# Mutating a helical minibinder against ribosomal protein bL12

The binder covers a largely helical surface of bacterial large ribosomal subunit protein bL12. One part is a stretch rich in valine and leucine, and the other, later in the sequence, mixes hydrophobic side chains with lysine and arginine. A 66-residue minibinder lays two helices against them. All structures and outcomes here are computed, so experiments might show different effects.

Target sequence: MVTEKKSKKETKSDGGVAVAEMGDKVSQAVELIENMSVLELSELSKTLQDKFGVQAAMPMAAAAPAGGGKGAAVVAEEKTDFTVMLQSTGDKKIQVIKVVRELTGLGLKEAKDLVDGAPKPIREGIPRDEAESLKAKLVEAGATVEIK

Starting binder: SNNFSAEELRDVIYILFAAIDTAERRLARAARRDPDGEETRLVRRVLGSFESTAQALIDRYIEAPQ

Backbone model:
């Protein structure tokens, strides 16, 4: 119709799902989602669960980690100056978020918030060996990390 | 069984993070207006659904042969 003249010069999305085009479309999808209403988000969440076969039947059971007997919080009993700073996550945000969640005990939302707020300290006042271990895991996941 | 490639899972997980971020902002806004309101309860449910889906796909992605 009217837009034919404008789209003649732009590549129409007839190329399908090329990986490079998918990255561009993922960015556009993100922007679209940011403008969705609550009802649209609800429909999206249901569609994704159905599409990927994910069951939301046990959010309370999944939110109740029964294995918390060993997760002693590492307190600053051995005070050092080492702080693990998350500087950026690059393109591997997914893996970084998973690792951050495991290392900090945060929920997925909180771990994502920490990663989104980078640069931020992940852990403070820990021994050198622990800081190096955390850095190694985060760098392996694709993060840019500094120990201070 | 699911026949999603690692690349497809990665892309959907990125999209889910945007959905989580958006739902979280909506939740904060709705809770500020009416912490026990219908919208707040709906958005909290939506956020939980996105988080559950994202966690499941992240686990699948990390365990998938690459």
């Amino acid at each position: 119709m009217v837009t034919e003249k404008k789209s003649k010069k732009e590549t129409k999305s007839d190329g399908g799902v090329a990986v490079a085009e998918m990255g561009d479309k993922v960015s556009q999808a993100v922007e679209l989602i940011e403008n969705m209403s609550v009802l649209e988000l609800s429909e999206l969440s249901k569609t994704l669960q159905d599409k990927f076969g994910v069951q939301a039947a046990m959010p309370m059971a999944a939110a109740a980690p029964a294995g918390g007997g060993k997760g002693a919080a590492v307190v600053a009993e051995e005070k050092t100056d080492f702080t693990v700073m998350l500087q950026s996550t690059g393109d591997k945000k997914i893996q970084v978020i998973k690792v951050v969640r495991e290392l900090t005990g945060l929920g997925l939302k909180e771990a994502k918030d920490l990663v989104d707020g980078a640069p931020k300290p992940i852990r403070e006042g820990i021994p050198r060996d622990e800081a190096e271990s955390l850095k190694a895991k985060l760098v392996e996941a694709g993060a840019t990390v500094e120990i201070k | 069984s699911n026949n999603f490639s690692a690349e497809e899972l990665r892309d959907v997980i990125y999209i889910l993070f945007a959905a989580i971020d958006t739902a979280e902002r909506r939740l904060a806004r709705a809770a500020r207006r009416d912490p026990d309101g219908e919208e707040t309860r709906l958005v909290r449910r939506v956020l939980g659904s996105f988080e559950s889906t994202a966690q499941a796909l992240i686990d699948r992605y990390i365990e998938a042969p690459q």

Every mutation is in the binder. Each variant is compared with the working design, the best so far, which is initially the starting sequence.

## I13V/E39L

Ile13, in the binder's first helix, rests on target Ile94, and Glu39, in the second, lies against target Val38. Predicted binding is weaker, so the starting design stays. Both new residues keep the same partners. Valine may cover Ile94 less fully, though the contacts offer no clear explanation.

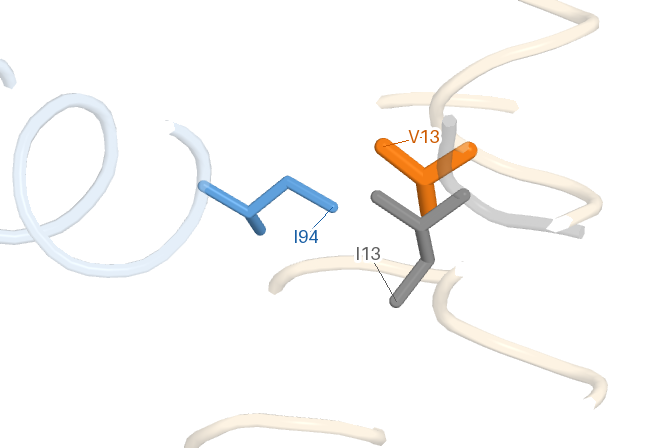
I13V beside target Ile94, with the old side chain gray, the new one orange and target residues blue. These views use one predicted model apiece and draw its polar contacts as dashes; the text follows the consensus of the predictions, so the two can differ.

## D11Q/V46Y

Binder Asp11 touches target Met22 and Val26, while Val46 sits over target Leu41 and Ser42. The predicted effect is negative, and the pair is dropped. Gln11 makes no lasting contact, whereas Tyr46 extends to target Val38. The lost contacts, or a ring too bulky for the site, could outweigh that extra reach.

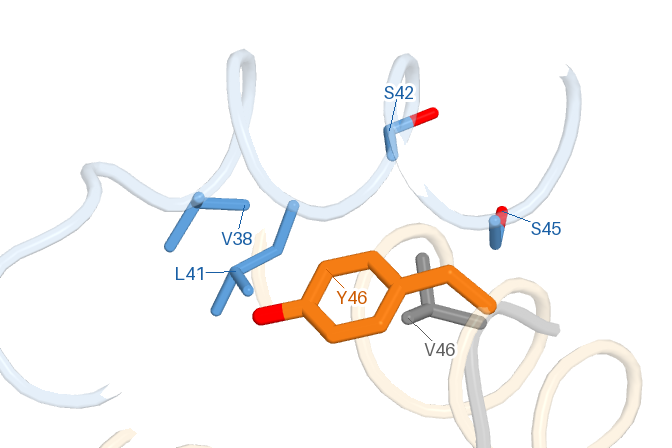
V46Y with target Val38, Leu41, Ser42 and Ser45.

## I13L/A19S

Binder Ile13 meets target Ile94, and Ala19 just grazes target Ile33. Predicted binding is much weaker, and neither mutation is kept. The variant cannot be placed reliably on the target. Leucine's different branching, or a hydroxyl next to hydrophobic Ile33, might be responsible.

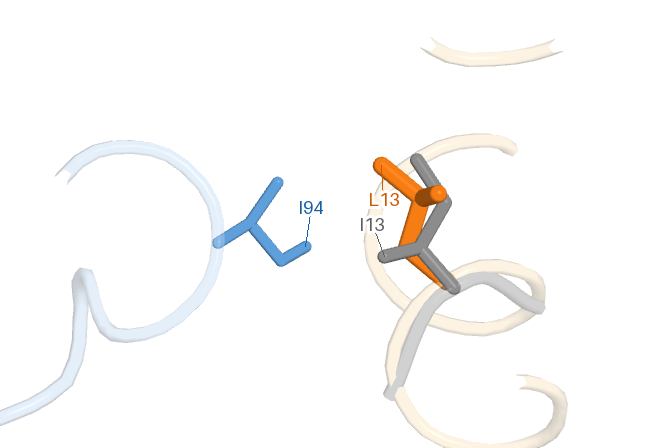
I13L near target Ile94, with the variant overlaid on the earlier design's pose.

## S52V/Q55M

Binder Ser52 brushes target Val54, and binder Gln55 hydrogen-bonds to target Arg101. Predicted binding is stronger, and this becomes the working design. Met55 trades the hydrogen bond for packing against target Arg101 and Leu108, while Val52 lightly touches target Val54, Gln55 and Ala56. Methionine's flexible, nonpolar chain plausibly suits the leucine and the arginine's aliphatic stem, although the two mutations share the credit.

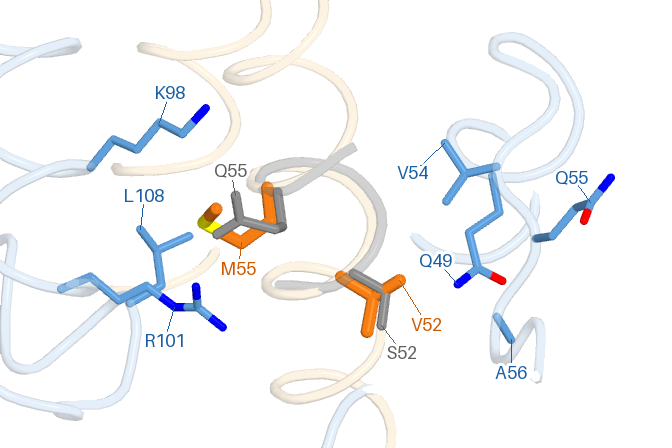
Q55M and S52V among target Val54, Gln55, Ala56, Arg101 and Leu108.

## F4Y/V46T/I62A

Phe4, in the binder's opening loop, contacts target Phe52. Val46 covers target Leu41 and Ser42, and Ile62 lies along target Gln95 and Lys98. Predicted binding is essentially unchanged, so the working design stands. Tyr4 and Thr46 keep their partners, but Ala62 only skims Gln95. Elsewhere, binder Tyr14 moves from target Ile94 to Lys112 amid other gains and losses, which may roughly cancel.

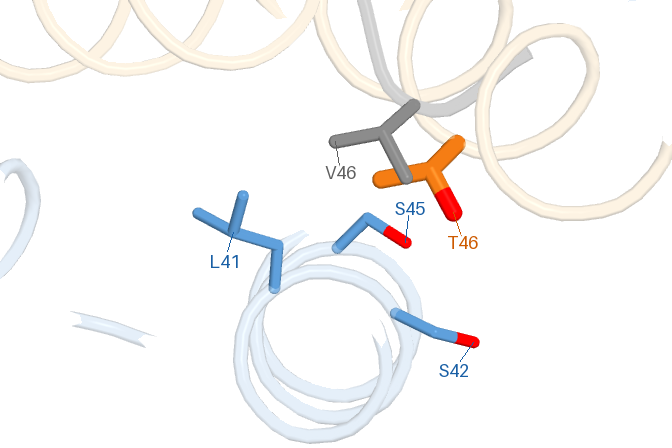
V46T beside target Leu41, Ser42 and Ser45.

## F50K/A56S

Binder Phe50 nestles against target Leu41, Leu44 and Ser45, and binder Ala56 against target Val54. The predicted effect is strongly negative, and the variant is discarded. No dependable binding arrangement emerges. Putting a charge among leucines is the likeliest cause, though Ser56 also adds polarity to a nonpolar contact.

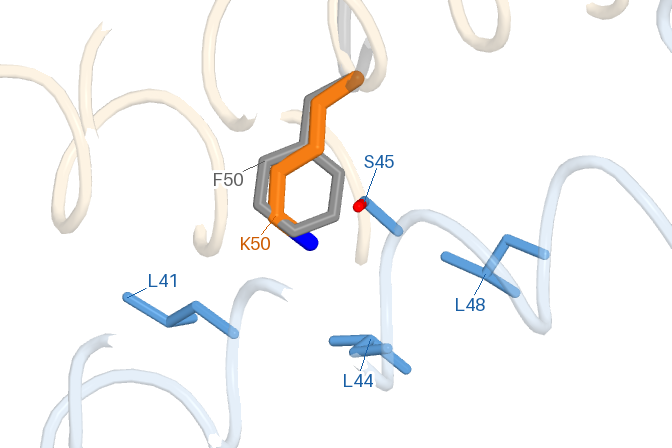
F50K, superposed on the earlier design's pose, with target Leu41, Leu44, Ser45 and Leu48.

## E24V/E51G

Binder Glu24 forms a salt bridge with target Lys109 but also lies near the like charges of target Glu110 and Asp113. Binder Glu51 makes glancing contact with target Leu108 and Lys109. Predicted binding is far weaker, and both glutamates stay. The variant's placement is uncertain. Removing two acids near Lys109 may cost attraction, and glycine could loosen the second helix.

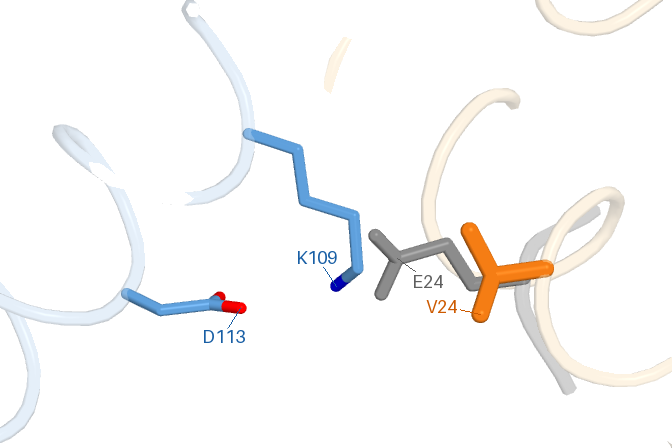
E24V near target Lys109 and Asp113.

## F4Y/V46T/I62L

Binder Phe4 touches target Phe52, Val46 touches target Leu41 and Ser42, and Ile62 touches target Gln95 and Lys98. Here the predicted effect is positive, and all three mutations are carried forward.

Tyr4 and Thr46 retain their contacts, and Leu62 rests on Gln95. Binder Thr22 gains target Leu41 and binder Leu42 gains target Ser42, while Glu24 slips off target Lys109. Only position 62 distinguishes this from F4Y/V46T/I62A, so leucine is favored over alanine there, probably because it reaches Gln95 better.

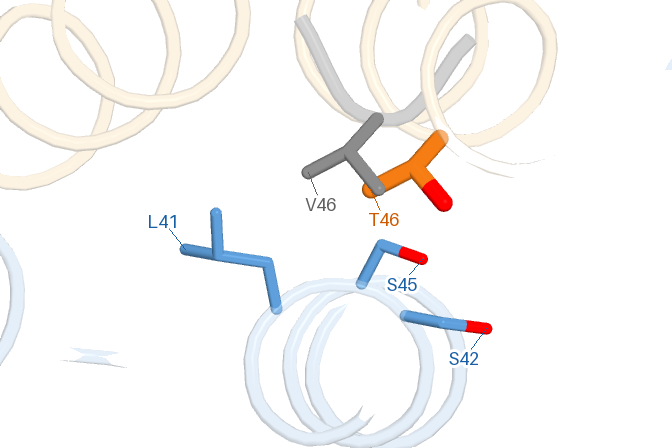
V46T against target Leu41, Ser42 and Ser45.

## I15L/A18S

Binder Ile15 lies on target Val26 and Ala29, and Ala18 faces target Val30. Predicted binding comes out weaker, leaving the working design as it is. Leu15 actually spreads farther, to target Val30 and Ile33, and Ser18 still meets Val30. A hydroxyl may be unwelcome against that valine, or the leucine may crowd the patch.

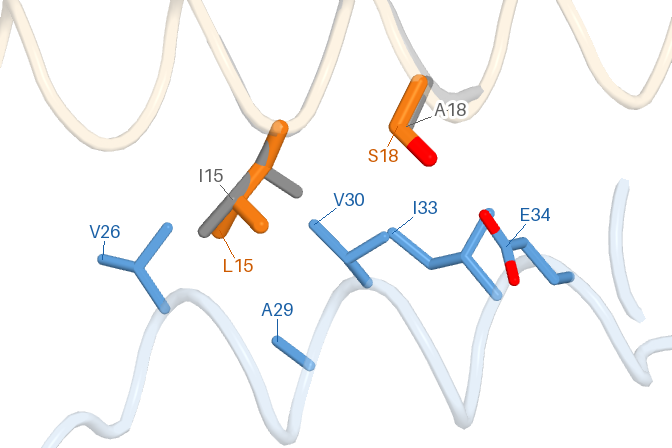
I15L and A18S facing target Val26, Ala29, Val30, Ile33 and Glu34.

## T46S/R60Y/P65W

Binder Thr46 contacts target Leu41 and Ser42, Arg60 hydrogen-bonds to the backbone of target Phe52, and Pro65 has no regular partner. The predicted effect is large and negative, so none is retained. Ser46 keeps only a light touch, and neither Tyr60 nor Trp65 engages the target. Losing both threonine's methyl group and arginine's hydrogen bond probably outweighs the return of binder Glu24's salt bridge.

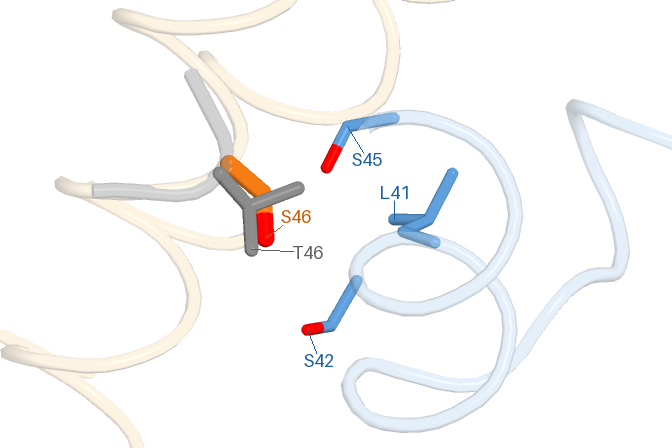
T46S beside target Leu41, Ser42 and Ser45.

## Y4W/R26D/F50Y

Binder Tyr4 leans on target Phe52. Arg26 hydrogen-bonds to the backbone of target Glu34 and Met36 and touches Val38, while Phe50 sits against target Leu41, Leu44 and Ser45. Predicted binding is much weaker, and the variant is set aside.

Trp4 adds target Lys51, and Tyr50 adds hydrogen bonds to the Leu41 and Ser45 backbone. Asp26 keeps only Val38. Aspartate cannot donate to backbone carbonyls as arginine does, which may explain the loss, though the new hydroxyl could also disturb the leucine patch.

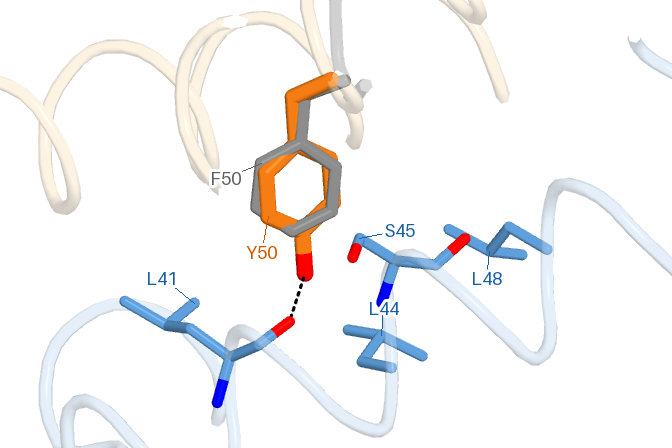
F50Y among target Leu41, Leu44, Ser45 and Leu48.

## F17M/I58Y

Binder Phe17 reaches target Ile97, Leu108 and Lys112, and Ile58 fits against target Ile94, Lys98 and Leu108. The predicted effect is sharply negative, and the working design holds. Met17 loses Ile97. Tyr58 keeps its partners, but binder Arg10 and Ile13 both leave Ile94, suggesting that the larger ring displaces its neighbors or that methionine underfills the site.

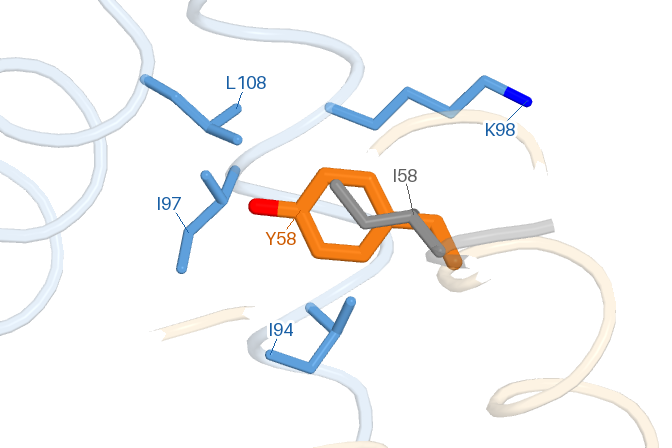
I58Y with target Ile94, Ile97, Lys98 and Leu108.

## I20L/V52S

Binder Ile20 touches target Lys109, and Val52 skims target Val54, Gln55 and Met60. Predicted binding stays about level, and the variant is not adopted. Leu20 adds target Leu108, Ser52 brushes only Val54, and binder Glu51 gains a salt bridge to target Arg101. This hints that Met55 mattered more than Val52 earlier, although the new contacts could mask a loss.

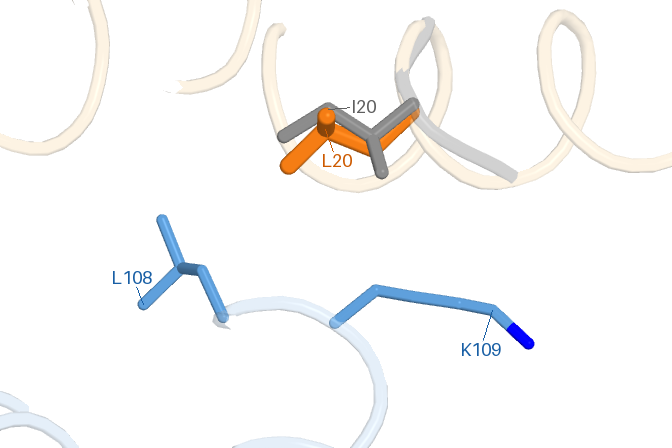
I20L next to target Leu108 and Lys109.

## I13W/L42T

Binder Ile13 sits on target Ile94, and Leu42 spans target Val38 and Ser42. Predicted binding becomes far weaker, so both are left as they were. The model finds no convincing placement. Tryptophan may be too large here, and threonine offers less nonpolar surface. Valine, leucine and tryptophan at 13 have all fared poorly, though always alongside another mutation.

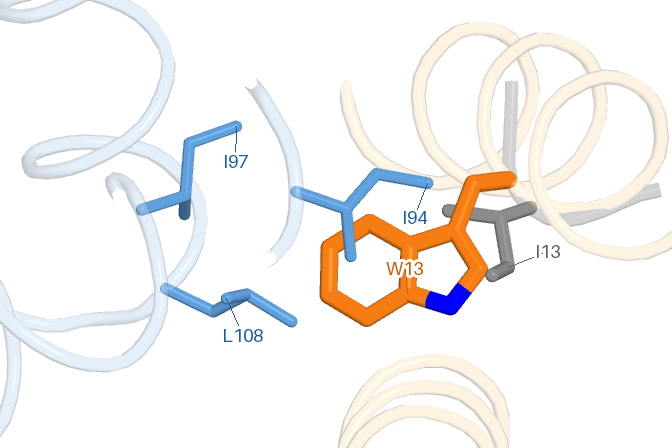
I13W near target Ile94, Ile97 and Leu108.

## D11Q/F17R

Binder Asp11 touches target Val26, and Phe17 lies against target Ile97, Leu108 and Lys112. The predicted effect is heavily negative, and the pair is rejected. Neither new residue holds a contact, the binder shifts, and its Arg10 and Ile13 lose target Ile94. Arginine probably suits a hydrophobic site edged by lysine poorly, though D11Q may contribute.

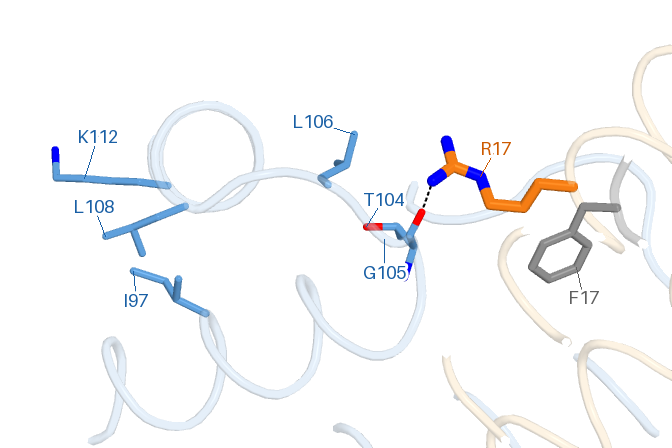
F17R with target Ile97, Leu108, Lys112 and nearby residues.

## T53H/Q66W

Binder Thr53 lightly contacts target Gln49 and Val54, while the terminal Gln66 has no persistent partner. Predicted binding is much weaker, and nothing is carried forward. The variant has no trustworthy position on the target. Such sparse contacts explain little, but histidine may need more room than this site allows.

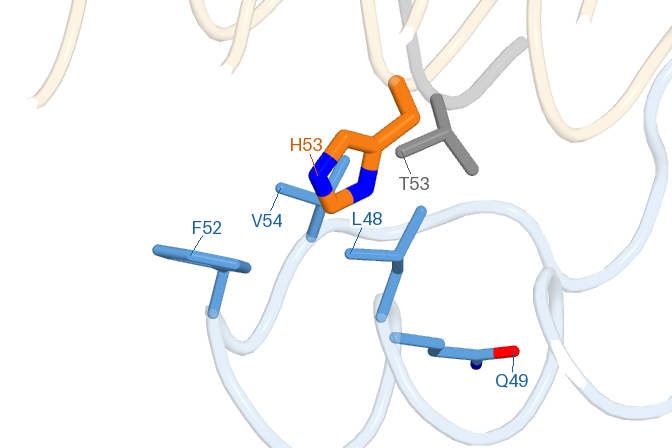
T53H near target Leu48, Gln49, Phe52 and Val54.

## S1A/R45F/I58V

Binder Ser1 and Arg45 make no lasting target contacts, whereas Ile58 meets target Ile94, Lys98 and Leu108. A large negative effect is predicted, so the working design remains. Ala1 and Phe45 stay unengaged, Val58 no longer reaches Leu108, and binder Arg10 loses Ile94. Together with I58Y, this suggests a close size requirement at 58, although an exposed phenylalanine could also hurt.

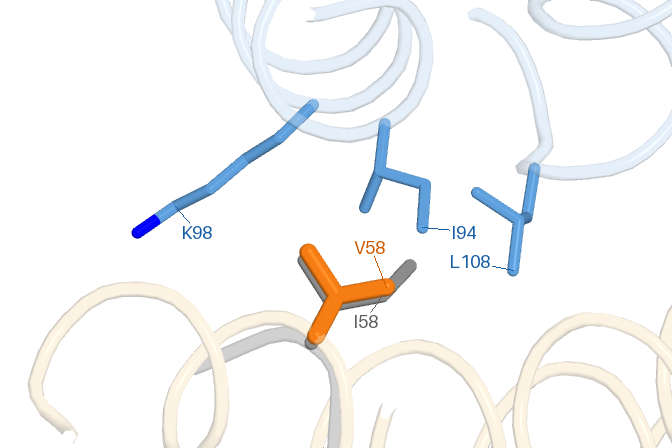
I58V beside target Ile94, Lys98 and Leu108.

## D59S/L62Y

Binder Asp59 makes a salt bridge with target Lys98, and Leu62 lies on target Gln95. Predicted binding is far weaker, and the mutations are dropped. Tyr62 touches both residues and hydrogen-bonds to the Gln95 backbone, but Ser59 loses contact altogether. The new bond apparently does not make up for the missing charge pair, or tyrosine itself fits less well.

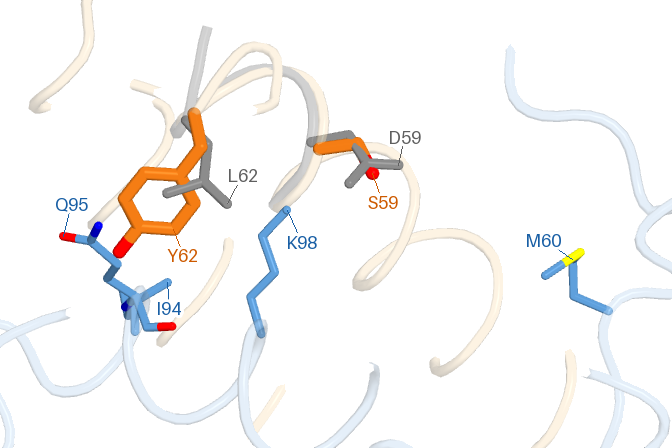
L62Y and D59S with target Ile94, Gln95 and Lys98.

## A18G/E24D

Binder Ala18 contacts target Val30, and Glu24 sits near the like charge of target Glu110. The predicted effect is positive, and this becomes the working design. Gly18 only grazes Val30, and Asp24 settles against target Lys109. Binder Ala19 now rests on target Ile33, and Leu62 reaches target Lys98.

Glycine may let the helices approach more closely, consistent with the poorer result of the variant carrying Ser18. Aspartate keeps the charge that valine lacked, perhaps with less repulsion from Glu110. Neither effect is isolated.

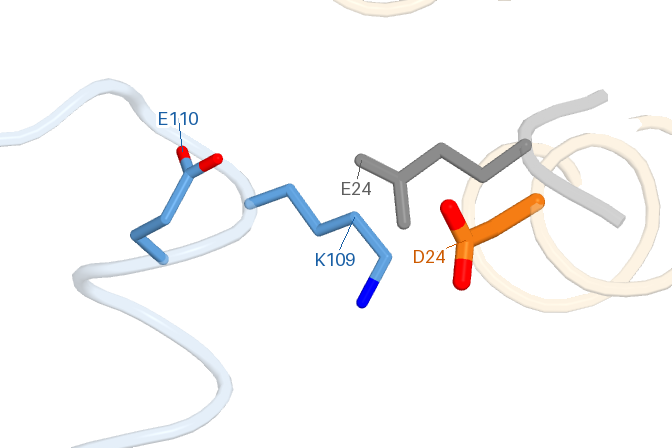
E24D beside target Lys109 and Glu110.

## The final design

The best design overall carries F4Y/A18G/E24D/V46T/S52V/Q55M/I62L. Its predicted binding is much stronger than the starting binder's, and its interface is modelled with confidence.

Final binder: SNNYSAEELRDVIYILFGAIDTADRRLARAARRDPDGEETRLVRRTLGSFEVTAMALIDRYLEAPQ

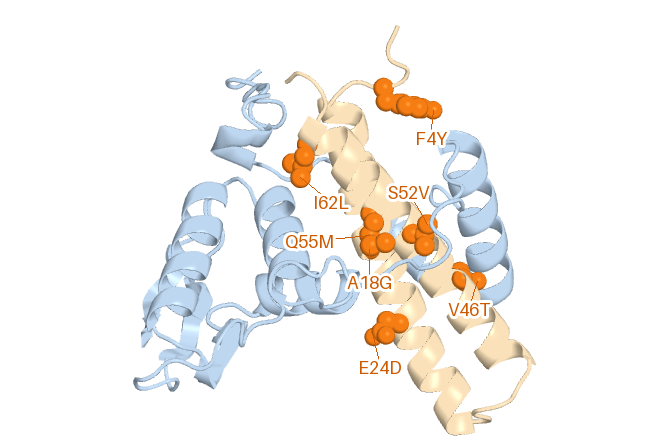
The final complex, with the target pale blue, the binder pale orange and side chains that differ from the start as orange spheres.

## What the predictions favor on bL12

Because mutations came in groups, these preferences are inferences. The predictions favor closely fitted hydrophobic side chains: binder Phe50 against target Leu41, Leu44 and Leu48, Phe17 against target Ile97 and Leu108, and isoleucines at 13 and 58 around target Ile94. Methionine suits binder position 55, beside target Arg101 and Leu108, and leucine does better than alanine at 62. Position 46 accommodates valine or threonine, and 18 appears to want minimal bulk.

The favored polar contacts are acids at binder positions 24 and 59, facing target Lys109 and Lys98, and arginines at 26 and 60, bonding to the target backbone.

The changes to avoid are charges at binder positions 17 and 50, resizing at 13 and 58, extra bulk at 53, and removal of those polar anchors. Added contacts alone are a poor guide, since several variants gain them while their predicted binding weakens.